Biochemist: What surface does this minibinder cover?

Structural biologist: A patch of strands and neighbouring loops on an ead/Ea22-like family protein from Streptomyces, with exposed hydrophobic side chains and an acidic edge. The structures and binding effects are all computed rather than measured, so they may be mistaken.

Biochemist: The target sequence is MTDTTGAAELREAAALLREAASHATPGPWRTHDTWLDSGGHTATVLTDRPDIKDTDLVAWLPTMSNAPWDETRNAWRNAGWMALMDPSVGLALADWLERAAVNAAVLTWPNDVVEGALAVARQVLSTTTGQQCPECGDTGACNGGPCPLGTG

The starting binder is NEMKVAKAGHYAMELAGVALDLMKGSKGFEKFAKKIKKQKDKLKTSKNKKAVIKSTIKLQKKFLKESDLKESTISTFNNNLDAIEGMIN

A model of the two together, with the target as the first chain:
């Protein structure tokens, strides 16, 4: 079927979300502020598990300072966003985009739900999450230039 | 670069705190906590802060390897510890 309705974009975005979620640490995620013995703070994103031995550290966002959280420092706010948008949310969005794709393929008139889903899909597709250095897998060897482990 | 060394020292101690928090109540926690406290005190007074930071990183890797944390979590800690060490090499 030739896509004149956005259904292909919706399905492509849903597939990207499912692929990304399948490789991420399963949610739910939560934020955690580690009160350092020296009076500092740090922001982490942890998995939310009943047993601490099953808890994963998803992300650590260092603060650079022992001072209390500063309104202008965004480490805690960024951790909050990361925890909010965990893979389970990504899967729910993928489900929504798939349903919108079915409607887009069938309906012959404008649909606000399909338009909203398309806006989300287009933002998802504009993301470069699948772009990795094929030689080092973004281990830091190629710092934005030609990869020293590659042929060129 | 005294600024990079100060940052690396702070990060090494922050990350040790995260590791301790996750290891609370497990075997090795109290020994790890005592050794990290000694490293923090050394860092305050040492003339060779790079050496203290490097030994602190090595200490953390040792206790993480001996911990009952998930292998994926240990890998995440080790990647961050490598990045901290890179700041002072």
């Amino acid at each position: 079927m030739t896509d004149t309705t956005g259904a292909a974009e919706l399905r492509e975005a849903a597939a990207l979300l499912r692929e990304a979620a399948s490789h991420a640490t399963p949610g739910p995620w939560r934020t955690h502020d580690t009160w350092l013995d020296s009076g500092g703070h740090t922001a982490t994103v942890l998995t939310d598990r009943p047993d601490i031995k099953d808890t994963d550290l998803v992300a650590w966002l260092p603060t650079m300072s022992n001072a209390p959280w500063d309104e202008t420092r965004n480490a805690w706010r960024n951790a909050g966003w990361m925890a909010l948008m965990d893979p389970s949310v990504g899967l729910a969005l993928a489900d929504w985009l798939e349903r919108a794709a079915v409607n887009a393929a069938v309906l012959t008139w404008p649909n606000d739900v399909v338009e909203g889903a398309l806006a989300v899909a287009r933002q998802v597709l504009s993301t470069t999450t699948g772009q990795q250095c094929p030689e080092c897998g973004d281990t830091g060897a190629c710092n934005g230039g030609p990869c020293p482990l590659g042929t060129g | 670069n005294e600024m990079k060394v100060a940052k690396a020292g702070h990060y090494a101690m922050e990350l040790a705190g995260v590791a301790l928090d996750l290891m609370k109540g497990s075997k090795g926690f109290e020994k790890f906590a005592k050794k990290i406290k000694k490293q923090k005190d050394k860092l305050k007074t040492s003339k060779n802060k790079k050496a203290v930071i490097k030994s602190t990183i090595k200490l953390q890797k040792k206790f993480l390897k001996e911990s009952d944390l998930k292998e994926s979590t240990i890998s995440t800690f080790n990647n961050n510890l490598d990045a901290i060490e890179g700041m002072i090499n």

What comes of G28I, E66K, T73S and F77L together?

Structural biologist: Predicted binding is about level, so the start remains the working design. In binder helix 4, Ser73 hydrogen-bonds to the target's Leu57 backbone, replacing threonine's bonds to target Thr55 and Asp56. Leu77 rests against Leu57 as phenylalanine does. Binder positions 28 and 66 make no lasting contact.

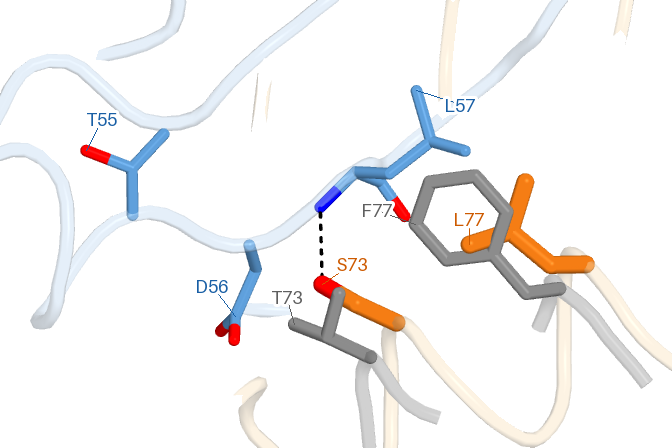
T73S and F77L beside target Thr55, Asp56 and Leu57, with old side chains gray, new ones orange and target residues blue. Only one of the repeated predictions is pictured each time, with dashes for its possible hydrogen bonds; the text goes by what most predictions agree on, which may be fewer bonds.

Biochemist: And A6M, in helix 1?

Structural biologist: No appreciable predicted change, and it is left out. Neither side chain settles against the target.

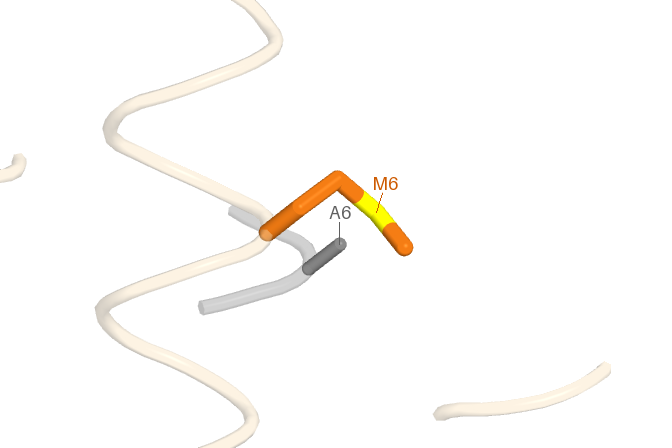
A6M, with no target residue near enough to draw.

Biochemist: What about K70R, S72R, T73S and T76V?

Structural biologist: A predicted gain, making this the working design. The binder's loop residue Arg70 forms salt bridges with target Asp54 and Asp56, where lysine bridges only Asp56. Arg72 trades a hydrogen bond to Asp56 for packing against it and target Thr25. Ser73 bonds to the target's Leu57 backbone, and Val76 keeps threonine's contact with that residue. Elsewhere, binder Glu14 loses a hydrogen bond to target Thr63. Arginines plausibly suit the acidic edge, but no single replacement can take the credit.

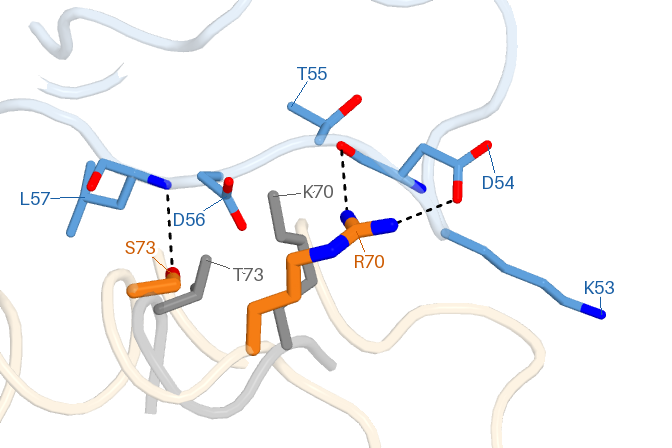
K70R and T73S near target Asp54, Asp56 and Leu57.

Biochemist: How does G17Q fare?

Structural biologist: It is neutral in the prediction and isn't kept. Glutamine reaches from helix 1 to target Thr34 and Leu36, where glycine only grazes Thr34, yet the extra contact brings no evident benefit.

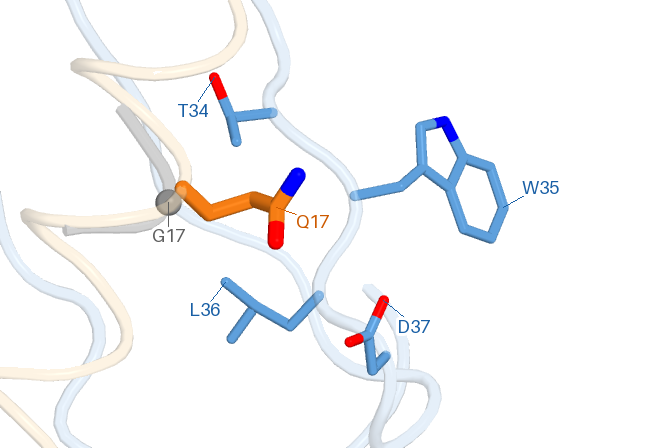
G17Q beside target Thr34 and Leu36.

Biochemist: And the candidate with K7R, Y11S, E14F and R70K?

Structural biologist: It is a poorer predicted binder, with no reliable placement on the target. In the working design, Tyr11 lies against target Trp60, Pro62 and Met64, while Glu14 hydrogen-bonds to target Thr42 and the Thr63 backbone. Losing that ring and those bonds may matter, though the replacements can't be separated.

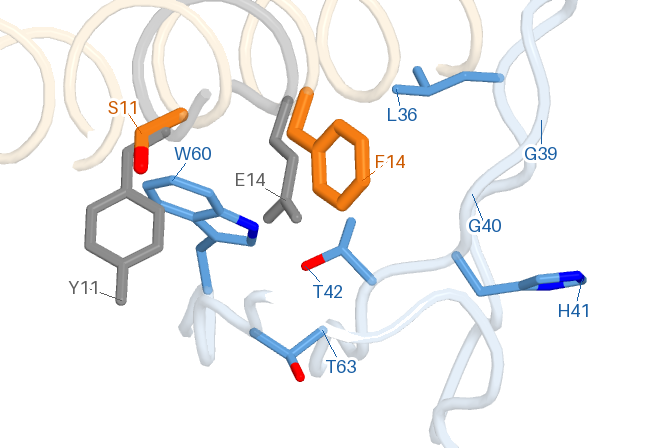
E14F and Y11S near target Thr42, Trp60 and Thr63.

Biochemist: What do L20V, Q60A and S73T do?

Structural biologist: They bring a predicted loss and leave the binding geometry uncertain. Of these binder positions, only 73 consistently touches the target beforehand. That makes threonine a suspect, although the starting design accommodates it and the others could affect the binder's fold.

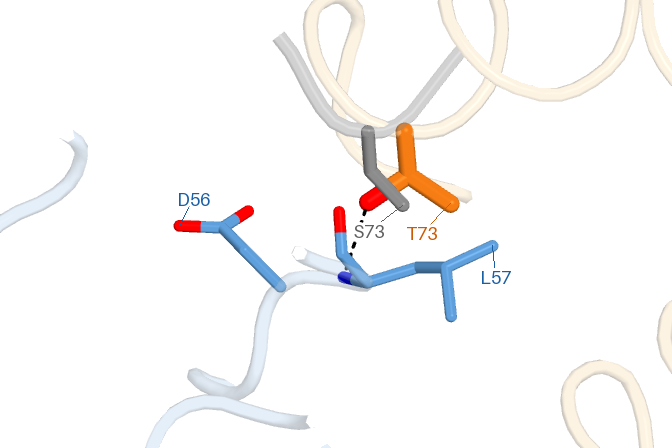
S73T beside target Asp56 and Leu57.

Biochemist: What about F77L alone?

Structural biologist: This is a better predicted binder and becomes the working design. Leucine keeps the contact with target Leu57, while binder Val18, Leu22 and Arg70 pick up target Trp60, Leu57 and Thr55, respectively. Perhaps the smaller side chain lets the helices settle closer. The first candidate includes it without benefit, so context seems to matter.

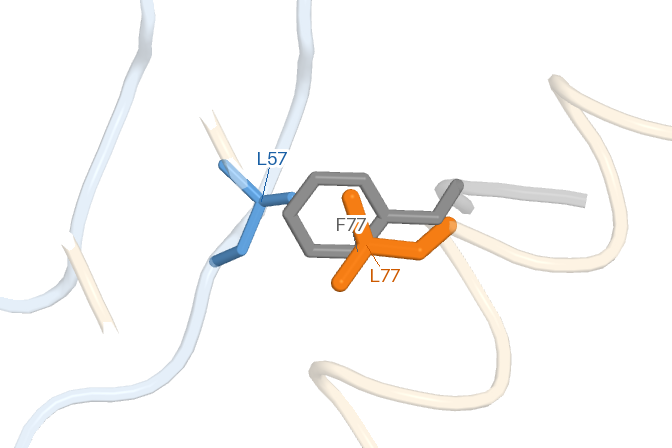
F77L beside target Leu57.

Biochemist: And S73V?

Structural biologist: A large predicted loss, with no dependable model of the complex. Valine lacks the hydroxyl available for bonding to the target's Leu57 backbone, and its branching may crowd the site.

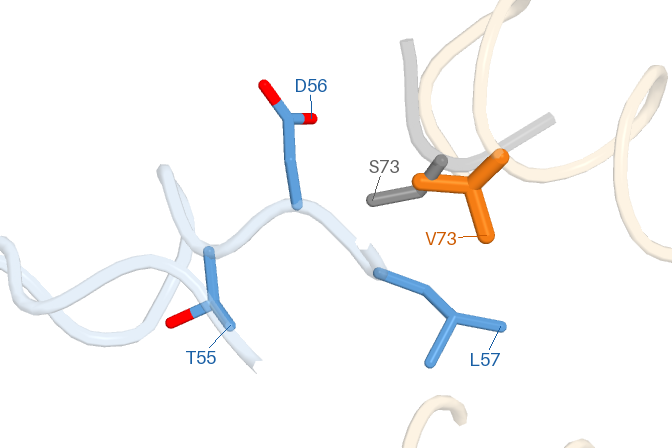
S73V near target Thr55, Asp56 and Leu57.

Biochemist: How about H10R, Y11F and R72M?

Structural biologist: Together they make a poorer predicted binder. Position 10 shifts its backbone hydrogen bond from target Thr63 to Met64, Phe11 retains tyrosine's partners, and Met72 keeps target Asp56 but loses Thr25. Removing a positive charge near the acidic edge might contribute.

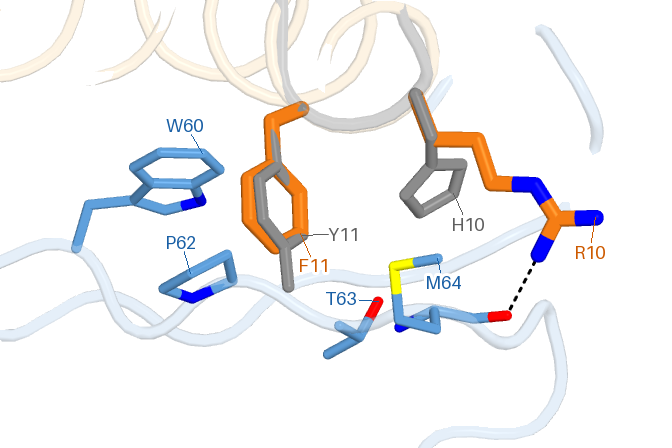
Y11F and H10R near target Trp60, Pro62, Thr63 and Met64.

Biochemist: What happens with L15M, G17L, R72Q and S73W?

Structural biologist: The predicted loss is large, and the new contacts can't be trusted. Tryptophan may be too bulky where binder Ser73 meets the target backbone. The candidate also removes Arg72's charge and alters Leu15, which sits against target Trp60.

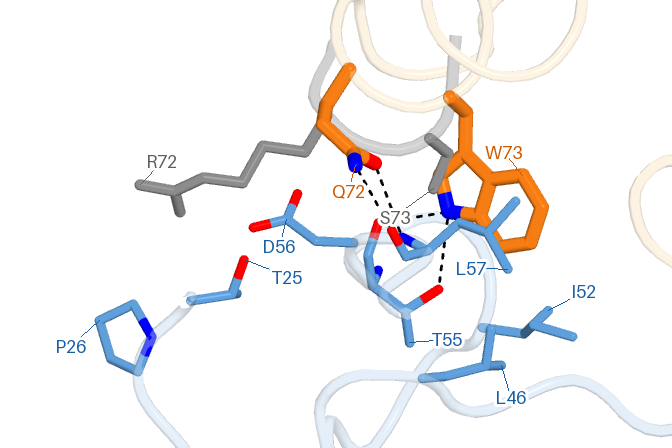
S73W and R72Q near target Thr25, Asp56 and Leu57.

Biochemist: And H10F, Y11R, S73A and L77F?

Structural biologist: That candidate is a much poorer predicted binder, lacking a well-defined docking position. It gives up the binder's Tyr11 ring and Ser73 hydroxyl and reverses F77L, so several causes are plausible.

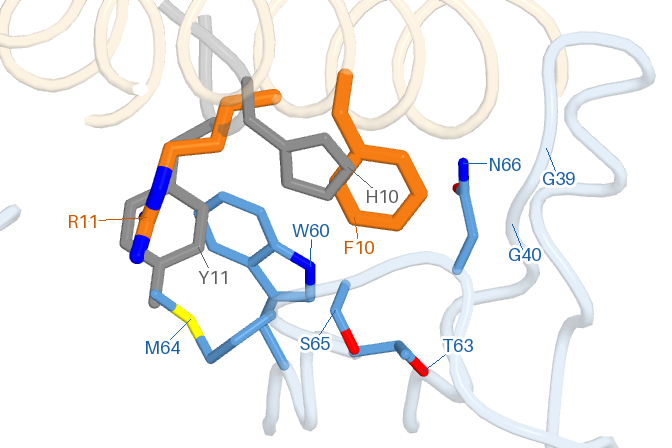
H10F and Y11R near target Trp60, Thr63 and Met64.

Biochemist: What of Y11V, E14V and L77V?

Structural biologist: They give a large predicted loss, and the complex is unresolved. Short valines probably can't reproduce the packing against target Trp60 and Leu57, and they can't supply binder Glu14's side-chain hydrogen bonds.

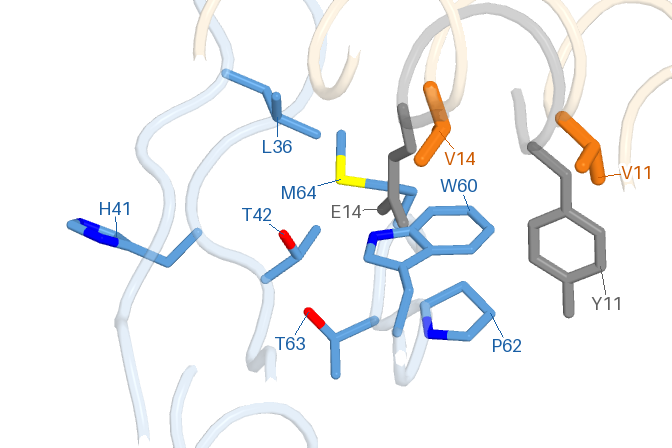
E14V and Y11V near target Thr42, Trp60 and Pro62.

Biochemist: How do E14M, K40E and V76I turn out?

Structural biologist: As a predicted loss. Binder Met14 touches target Thr42 but loses glutamate's hydrogen bonds and its packing on Leu36, Trp60 and Thr63. In helix 2, Glu40 merely brushes target Ser38, to which lysine hydrogen-bonds. Ile76 still meets target Leu57. The missing polar bonds are a likely, unproven cause.

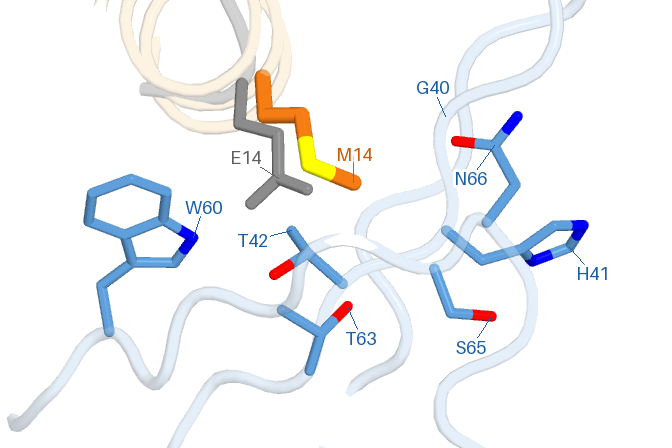
E14M near target Thr42, Trp60 and Thr63.

Biochemist: And R70K by itself?

Structural biologist: Lysine makes a poorer predicted binder, so arginine stays. Contact with target Asp54 and Asp56 survives, but the Asp56 salt bridge and Thr55 contact go. Lysine can form that bridge, as it does at the start, but arginine's broader charged group may hold it more readily.

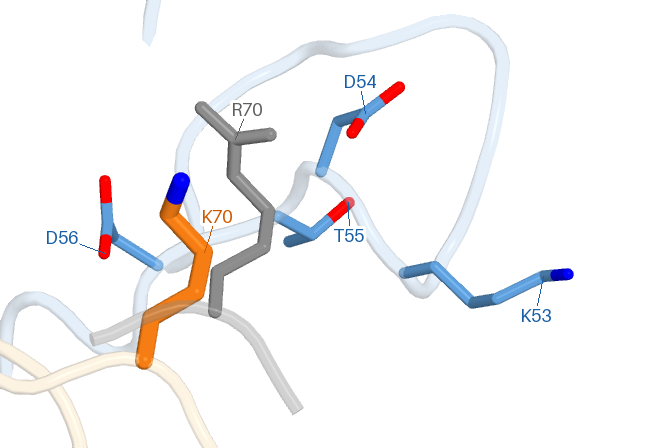
R70K near target Asp54, Thr55 and Asp56.

Biochemist: What about A6M, H10Y and G86A?

Structural biologist: A predicted gain, and all three are kept. Binder Tyr10 gives up histidine's bond to the target's Thr63 backbone, keeps Met64, and spreads along the target loop over Asn66, Ala67, Pro68 and Trp69. Binder Met6 and Lys7 now meet Trp69 too, while Ala86 has no stable contact. Since A6M alone is neutral earlier, tyrosine may help engage this loop, though no candidate isolates it.

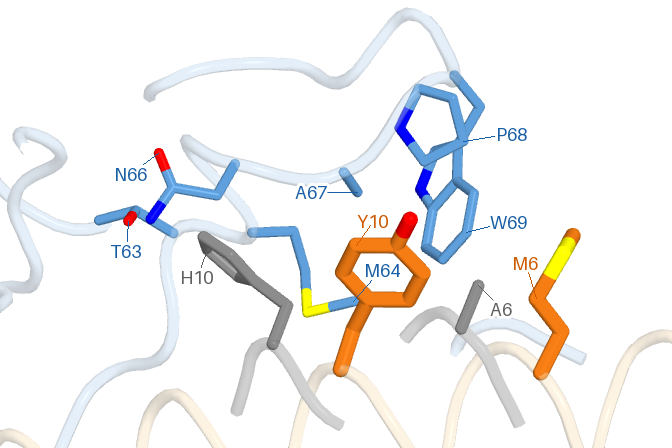
H10Y and A6M near target Met64, Pro68 and Trp69.

Biochemist: Which design comes out best overall?

Structural biologist: That one, a far better predicted binder than the start, with a confidently modelled interface. It carries A6M, H10Y, K70R, S72R, T73S, T76V, F77L and G86A.

Its sequence is NEMKVMKAGYYAMELAGVALDLMKGSKGFEKFAKKIKKQKDKLKTSKNKKAVIKSTIKLQKKFLKESDLRERSISVLNNNLDAIEAMIN

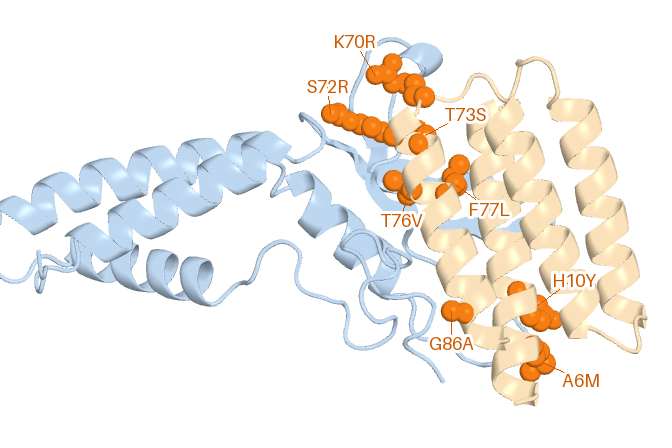
The final complex, with the target pale blue, the binder pale orange and side chains that differ from the start as orange spheres.

Biochemist: So what does this target want from a binder?

Structural biologist: The predictions favor hydrophobic cover for target Trp60 and Leu57, supplied by binder Tyr11, Leu15, Val18, Leu22, Val76 and Leu77, with leucine preferred to phenylalanine at 77. They favor Tyr10 and Met6 together against the target's Trp69 loop. The binder's polar anchors are Glu14, bonding around target Thr42 and Thr63, a small hydroxyl at 73 for the Leu57 backbone, and arginine at 70, and perhaps 72, for the acidic edge.

They argue against valine at 73 and lysine at 70. Less certainly, because those replacements come in groups, they disfavor other departures from Ser73, nonpolar residues at 14 and losing the aromatic ring at 11.